# Designing a nanobody against a bacterial DUF4242 protein

The site to be bound on this bacterial DUF4242 domain-containing protein mixes charged side chains with greasy ones. A binder must cover nonpolar surface without stripping water from charges it cannot pair. Every structure and outcome here is a model prediction, and experiments might show different effects on binding.

Target: MPKYLIARTVPPLTEEETAAAGKRSIAVCEEMGIKWIKSYYSAKDGKFYCEYEAPSVEAIYEHGRRAQLPVDSVSLISGEFDPSMFK

Starting nanobody: QVQLVESGGGLVQAGGSLRLSCAASGSIYRRLMAGWYRQAPGKQRELVAVITSVGTTHYADSVEGRSTISSDNAKNTVYLQLSSLKPEDTAVYYCNANFFFPRSFFSARDYWGQGTQVTVSS

The two are predicted to dock like this:
Amino acid sequence: MPKYLIARTVPPLTEEETAAAGKRSIAVCEEMGIKWIKSYYSAKDGKFYCEYEAPSVEAIYEHGRRAQLPVDSVSLISGEFDPSMFK
Amino acid sequence: QVQLVESGGGLVQAGGSLRLSCAASGSIYRRLMAGWYRQAPGKQRELVAVITSVGTTHYADSVEGRSTISSDNAKNTVYLQLSSLKPEDTAVYYCNANFFFPRSFFSARDYWGQGTQVTVSS
């Protein structure tokens, strides 16, 4: 399946609110066959960056709708690079 | 509470254009994401277009190049301009929007309009 990077802007969240959002995301991922890989959170910037494998961009927007999670943008990840590739 | 009121549907000949509107009541709520969906008889509802709170848009392949989603934040209204309409565009079109409500801190609420019929004759 294609891999996507999702940017999300969130208000300050407590640990409990973050856990609740994660549980909604997992449940919807399971319903839709989306694989949640990993997320990065910047509390200072109020940003999440989430990596998912999903069948389409439409599936990512539908996941956000069902899980009640904000979506700023959805980017197809067409390449991944690490320093070992350039040594 | 937020209510979504759709307008602009109707009967149109193939090759024609329509502009659908979706107005939200409660004009000071923060919109996170809005979209247009459609459902033809016997088919699953499908995404047509999405616009995010930061203005990013996405279109289904079937309408890309023939549609434009936009918003007017001052009027809390989201528009879908459809052009070069085809009989296969015949469906009920639904407006969807997520609005953030900080009262309970349970993030966005998902709202749907009642739908507006678009019928494209050949």

Residues are numbered sequentially along each chain, not by an antibody scheme. All mutations are in the nanobody, and target residues are marked as such. Each design is built on the running best, initially the starting nanobody, and compared with it.

1. What does Tyr59Phe do in CDR2? It is predicted to be harmless, and the running best stands. Either ring only grazes target Glu58, so the hydroxyl seems dispensable. New contacts elsewhere, including a hydrogen bond from Tyr37 to target Glu62, bring no net gain.

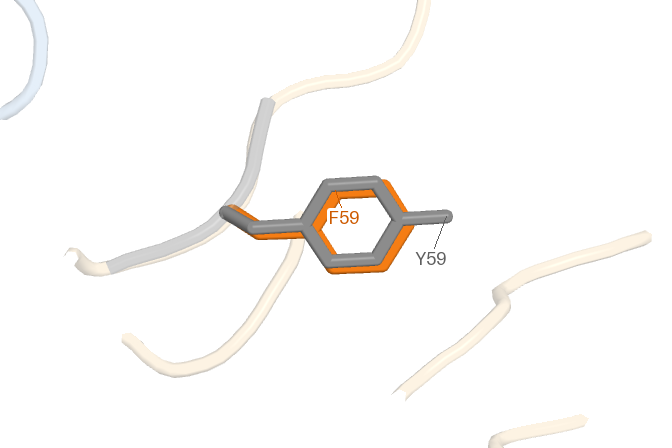
Tyr59Phe, with the old side chain gray and the new one orange; target residues, blue in close-ups, are too distant to appear. Dashes in these pictures mark polar contacts in a single prediction; the description keeps to bonds found in a majority of the models.

2. How does His58Tyr fare in CDR2? It comes out level in the prediction and is not kept. Both residues lie against target Val57, Glu58 and Tyr61 and hydrogen-bond to that glutamate. A ring with a hydrogen-bond donor probably serves the same purpose in either form.

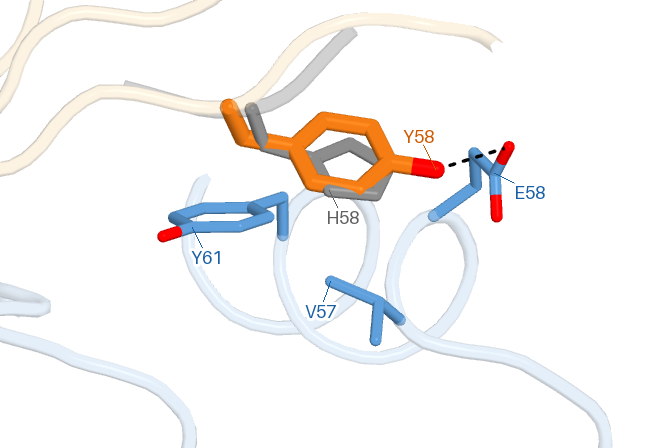
His58Tyr with target Val57, Glu58 and Tyr61.

3. What follows from Val54Asn + Thr56Asn + Phe100Trp? Predicted binding hardly moves, so none is retained. In CDR2, Asn54 still rests on target Asp72, and Asn56 preserves the hydrogen bond to its backbone. In CDR3, the larger Trp100 covers target Pro11 as phenylalanine did.

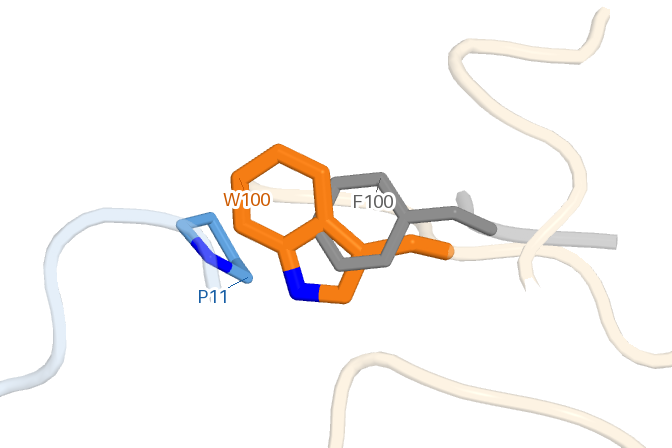
Phe100Trp with target Pro11.

4. Does Ser53Asp + Ala108Leu change anything? The design scores about level and is set aside. CDR3's Leu108 reaches target Gln68, Leu69 and Pro70, where alanine only brushed the glutamine. However, CDR2's Asp53 puts a negative charge near target Asp72, and Met33 leaves target Arg65. Gains and costs may cancel.

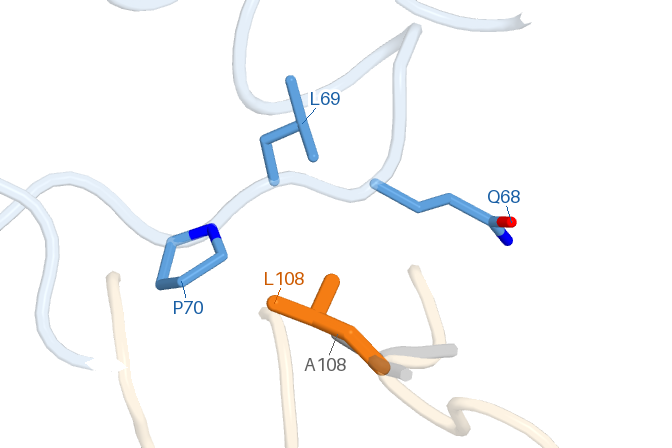
Ala108Leu with target Gln68, Leu69 and Pro70.

5. What about Met33Phe + Thr56Ile? The pair is predicted to be neutral and is dropped. In CDR1, Phe33 adds target Val71 to methionine's contacts with target Tyr61 and Arg65. Ile56 trades the hydrogen bond to the target Asp72 backbone for contact with target Ser73, so that bond seems expendable in this combination.

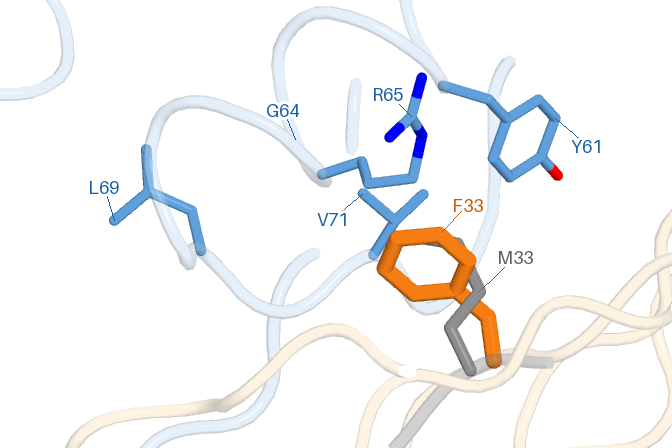
Met33Phe with target Tyr61, Gly64, Arg65, Leu69 and Val71.

6. Where does Thr56Asn + Phe100Leu + Phe105Leu land? It comes out ahead in the prediction and becomes the running best. Target Pro11 changes partners within CDR3: Leu100 lets go, and Leu105 takes over, whereas Phe105 only skimmed target Glu17. Asn56 keeps the backbone hydrogen bond to target Asp72. The loop may sit better this way, but no mutation can be credited alone.

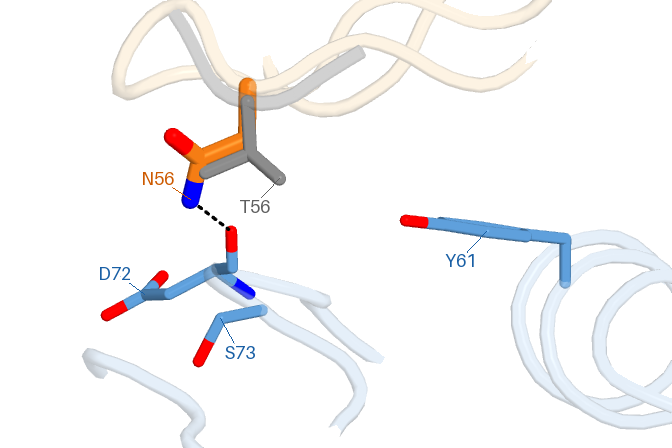
Thr56Asn with target Tyr61, Asp72 and Ser73.

7. What is the effect of Asn96Trp + Leu105Val in CDR3? The pair is predicted to be harmless but is not adopted. Trp96 lies against target Arg65 as asparagine did, and the smaller Val105 still reaches target Pro11. Elsewhere, Tyr37 gains a hydrogen bond to target Glu62 while Met33 loses target Arg65, perhaps an even exchange.

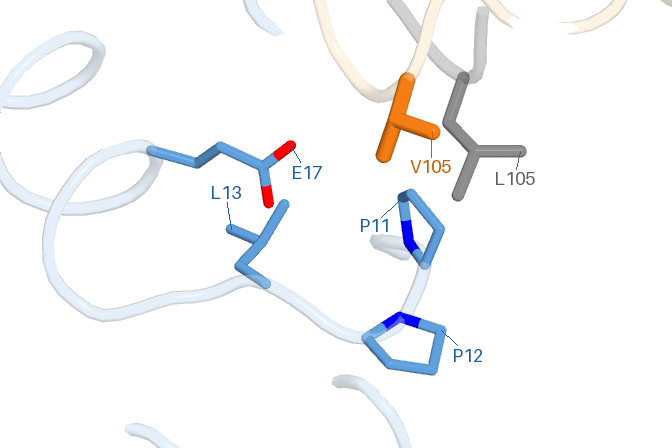
Leu105Val with target Pro11, Pro12, Leu13 and Glu17.

8. How does Val54Thr + Asp110Ala compare? It scores below the running best and is discarded, with no reliable model of the complex. Val54 had rested on target Asp72, and CDR3's Asp110 formed a salt bridge with target Arg65. Since design 3 tolerated a polar residue at 54, the missing charge is the likelier cause, though it is not tested alone.

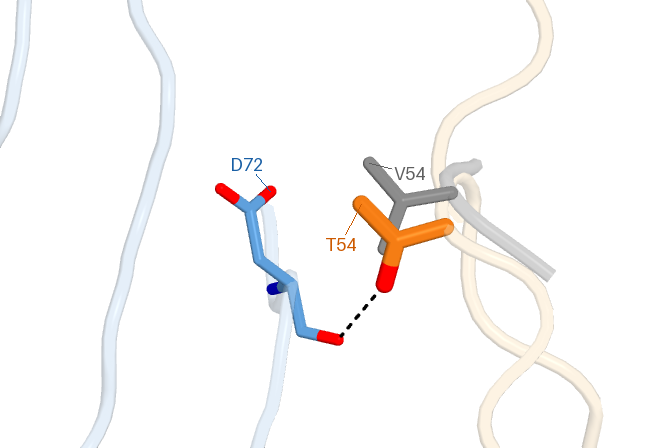
Val54Thr with target Asp72.

9. What happens with Ser53Phe + Val54Leu + His58Gln, all in CDR2? They are predicted to impair binding severely and are not kept. The binder's placement becomes uncertain, so new contacts cannot be read. Added bulk at 53 and 54 might crowd target Asp72, or glutamine might poorly replace the ring lying against target Val57, Glu58 and Tyr61.

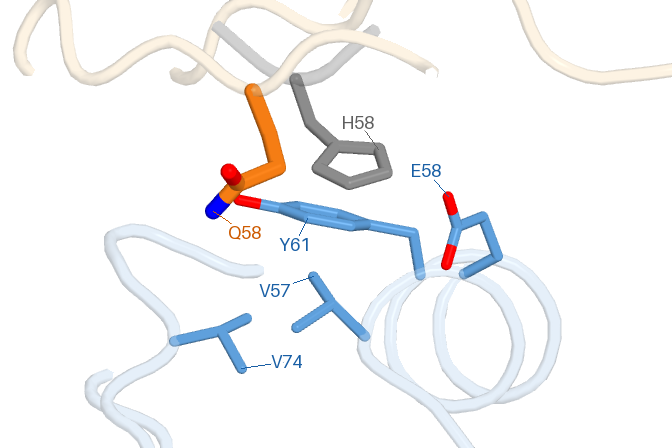
His58Gln with target Val57, Glu58, Tyr61 and Val74.

10. And Thr52Leu + Asn56His, in the same loop? The design falls far behind in the prediction, lacks a trustworthy binding geometry and is dropped. Both original residues hydrogen-bonded to the target Asp72 backbone, and Thr52 also nestled against target Val71. Leucine is larger and has no hydroxyl, which may matter, but histidine could share the blame.

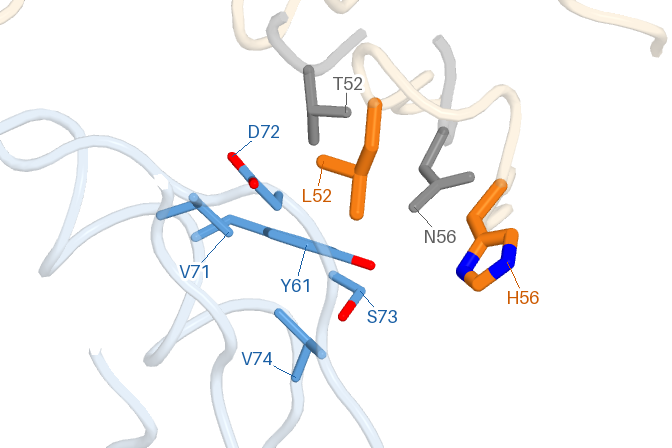
Thr52Leu + Asn56His with target Tyr61, Val71, Asp72, Ser73 and Val74.

11. What does Phe99Ile + Pro102Ser do in CDR3? The pair is predicted to be helpful, giving a new running best. Neither position touches the target consistently, before or after, so the effect is probably indirect, perhaps through loop shape. Ser104 gains a hydrogen bond to target Glu17, Leu105 reaches target Leu13, and Leu32 meets target Pro70, while Phe106 leaves those last two residues.

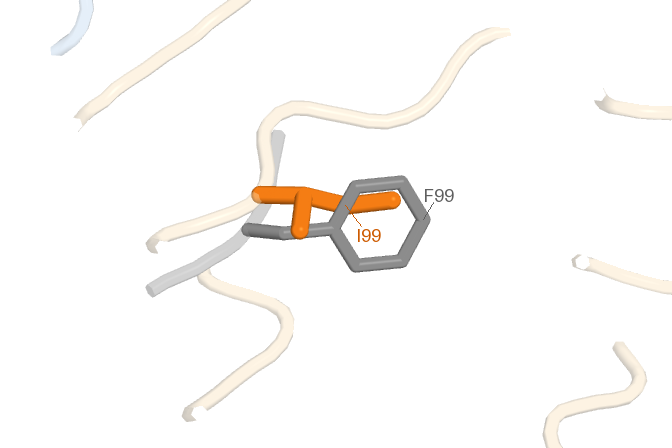
Phe99Ile, with no target residue near enough to draw.

12. How does His58Arg + Phe106Lys turn out? It scores far below the running best, which stays. Arg58 makes a salt bridge with target Glu58, but CDR3's Lys106 gives up phenylalanine's packing against target Glu16, Glu17 and Ala20, only grazing Glu17. The backbone hydrogen bond from Leu105 to that glutamate also goes. Complementary charge apparently cannot replace the lost packing, although the mutations are not separated.

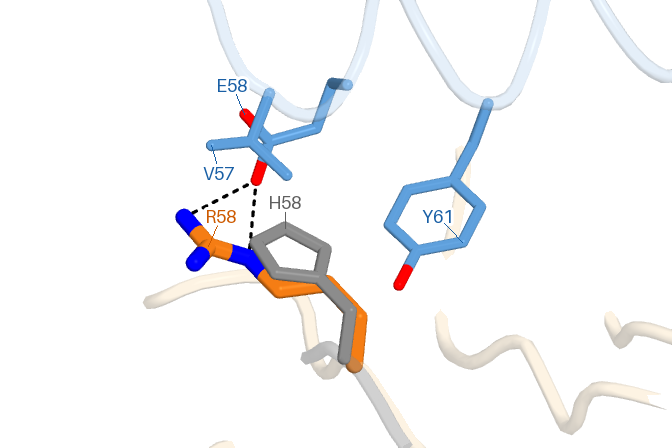
His58Arg with target Val57, Glu58 and Tyr61.

13. What comes of Leu32Ile + Val50Ser? The pair is predicted to be very harmful and is discarded, with no dependable bound arrangement. CDR1's Leu32 had touched target Pro70, and CDR2's Val50 target Tyr61. Serine offers that aromatic ring little nonpolar surface, a plausible cause, though the altered branching at 32 may contribute.

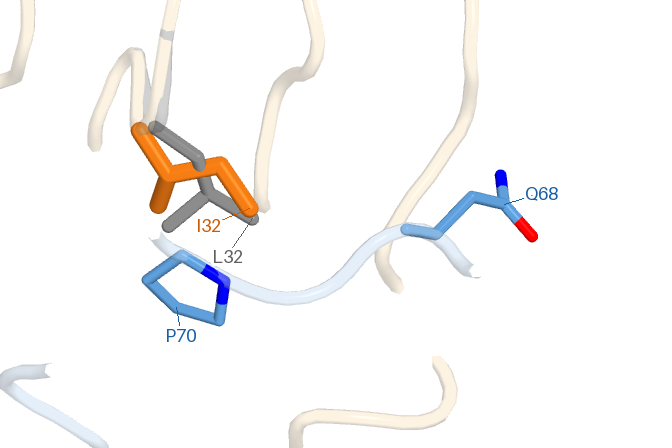
Leu32Ile with target Gln68 and Pro70.

14. What does Leu105Phe, a return to the starting residue, do now? It is predicted to improve binding and is carried forward. The ring keeps leucine's contacts with target Pro11, Leu13 and Pro70, adds packing on target Glu17 and Leu69, and retains the backbone hydrogen bond to that glutamate. Elsewhere, Asn98 gains a hydrogen bond to the target Arg65 backbone, while Thr52 and Ala108 lose theirs to the target. Phe105 hardly engaged at the start, so its value probably depends on the surrounding loop.

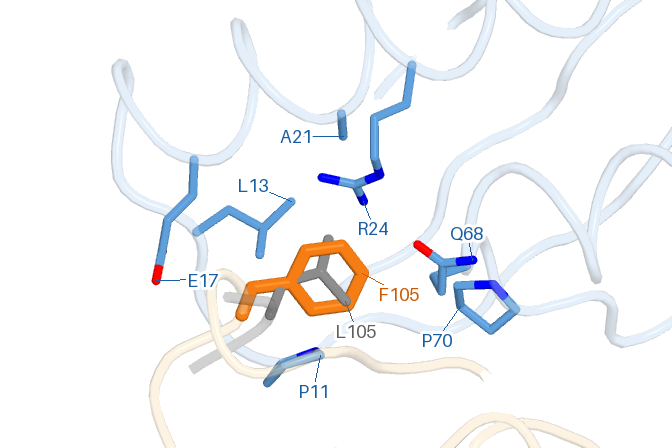
Leu105Phe with target Pro11, Leu13, Glu17, Ala21, Arg24, Gln68 and Pro70.

15. Where does Leu32Thr + Phe105Leu stand? It ties in the prediction, leaving the running best unchanged. Thr32 still touches target Pro70, while Leu105 loses the ring's packing on target Glu17 and Leu69. Arg30 gains a salt bridge with target Asp72 and a hydrogen bond to the target Thr9 backbone, which may compensate.

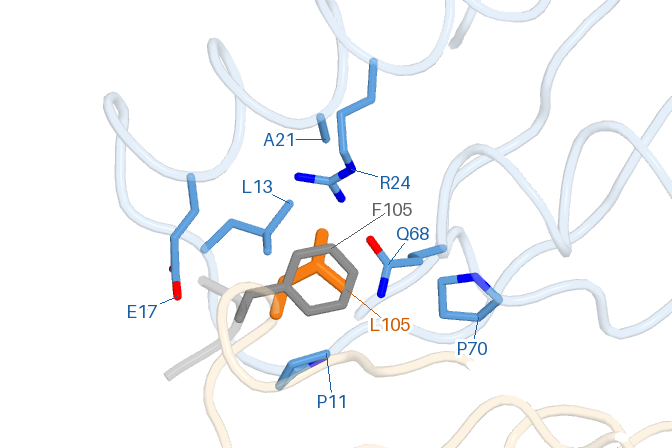
Phe105Leu with target Pro11, Leu13, Glu17, Ala21, Arg24, Gln68 and Pro70.

16. What about Leu32Thr + Ala108Ile? It scores about the same as the running best and is not kept. Thr32 stays on target Pro70, and Ile108 meets target Gln68 just as alanine did. As in design 4, enlarging 108 brings no evident benefit.

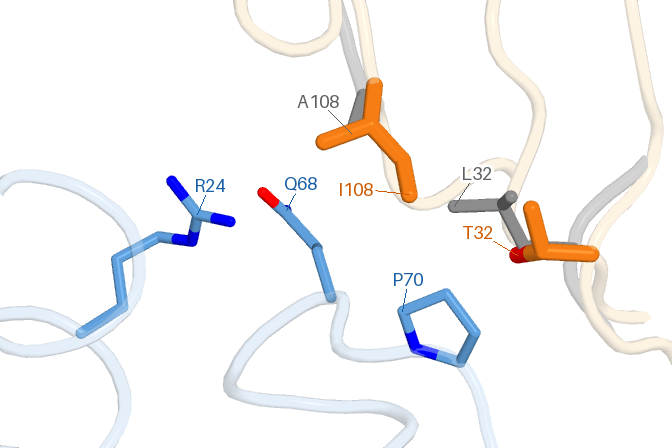
Leu32Thr + Ala108Ile with target Arg24, Gln68 and Pro70.

17. What results from Leu32Thr + Phe105Leu + Phe106Asp? The design comes out far behind in the prediction and is dropped. All three positions lose steady contact with the target. Design 15 carried the first two mutations without harm, which singles out Phe106Asp. It removes the ring from target Glu16, Glu17 and Ala20 and introduces a charge that those glutamates probably repel.

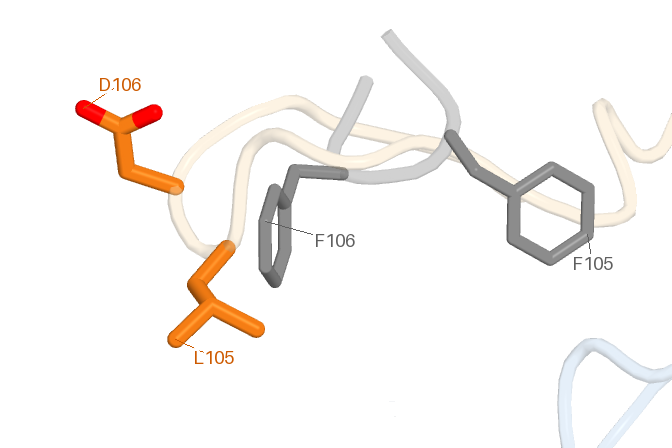
Phe105Leu + Phe106Asp, with the old binder laid onto the new pose and no target residue close enough to draw.

The best overall is design 14, which carries Thr56Asn + Phe99Ile + Phe100Leu + Pro102Ser relative to the start. It scores far above the starting nanobody, and its predicted interface is moderately confident.

Final nanobody: QVQLVESGGGLVQAGGSLRLSCAASGSIYRRLMAGWYRQAPGKQRELVAVITSVGNTHYADSVEGRSTISSDNAKNTVYLQLSSLKPEDTAVYYCNANILFSRSFFSARDYWGQGTQVTVSS

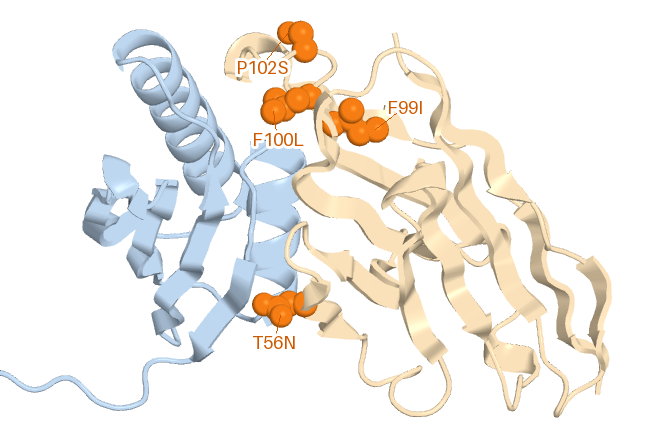
The final complex, with the target pale blue, the binder pale orange and side chains that differ from the start as orange spheres.

The predictions favor nonpolar CDR3 side chains over the target's Pro11, Leu13 and Pro70 patch and its neighboring helix. Phenylalanine suits binder position 105 in the final loop, though leucine can serve in some combinations. Phe106 belongs against target Glu16, Glu17 and Ala20, with Ser104 hydrogen-bonding to that same Glu17.

On the other helix, the predictions favor an acidic residue at binder position 110 to pair with target Arg65, nonpolar Met33 and Val50 against target Tyr61, and a hydrogen-bonding ring, histidine or tyrosine, at 58. Compact Thr52 fits beside target Val71 and Asp72.

The clearest thing to avoid is aspartate at binder position 106. Lysine there, added bulk at 52 to 54, serine at 50 and loss of the charge at 110 also accompany poorer predictions, though each is seen only alongside other mutations.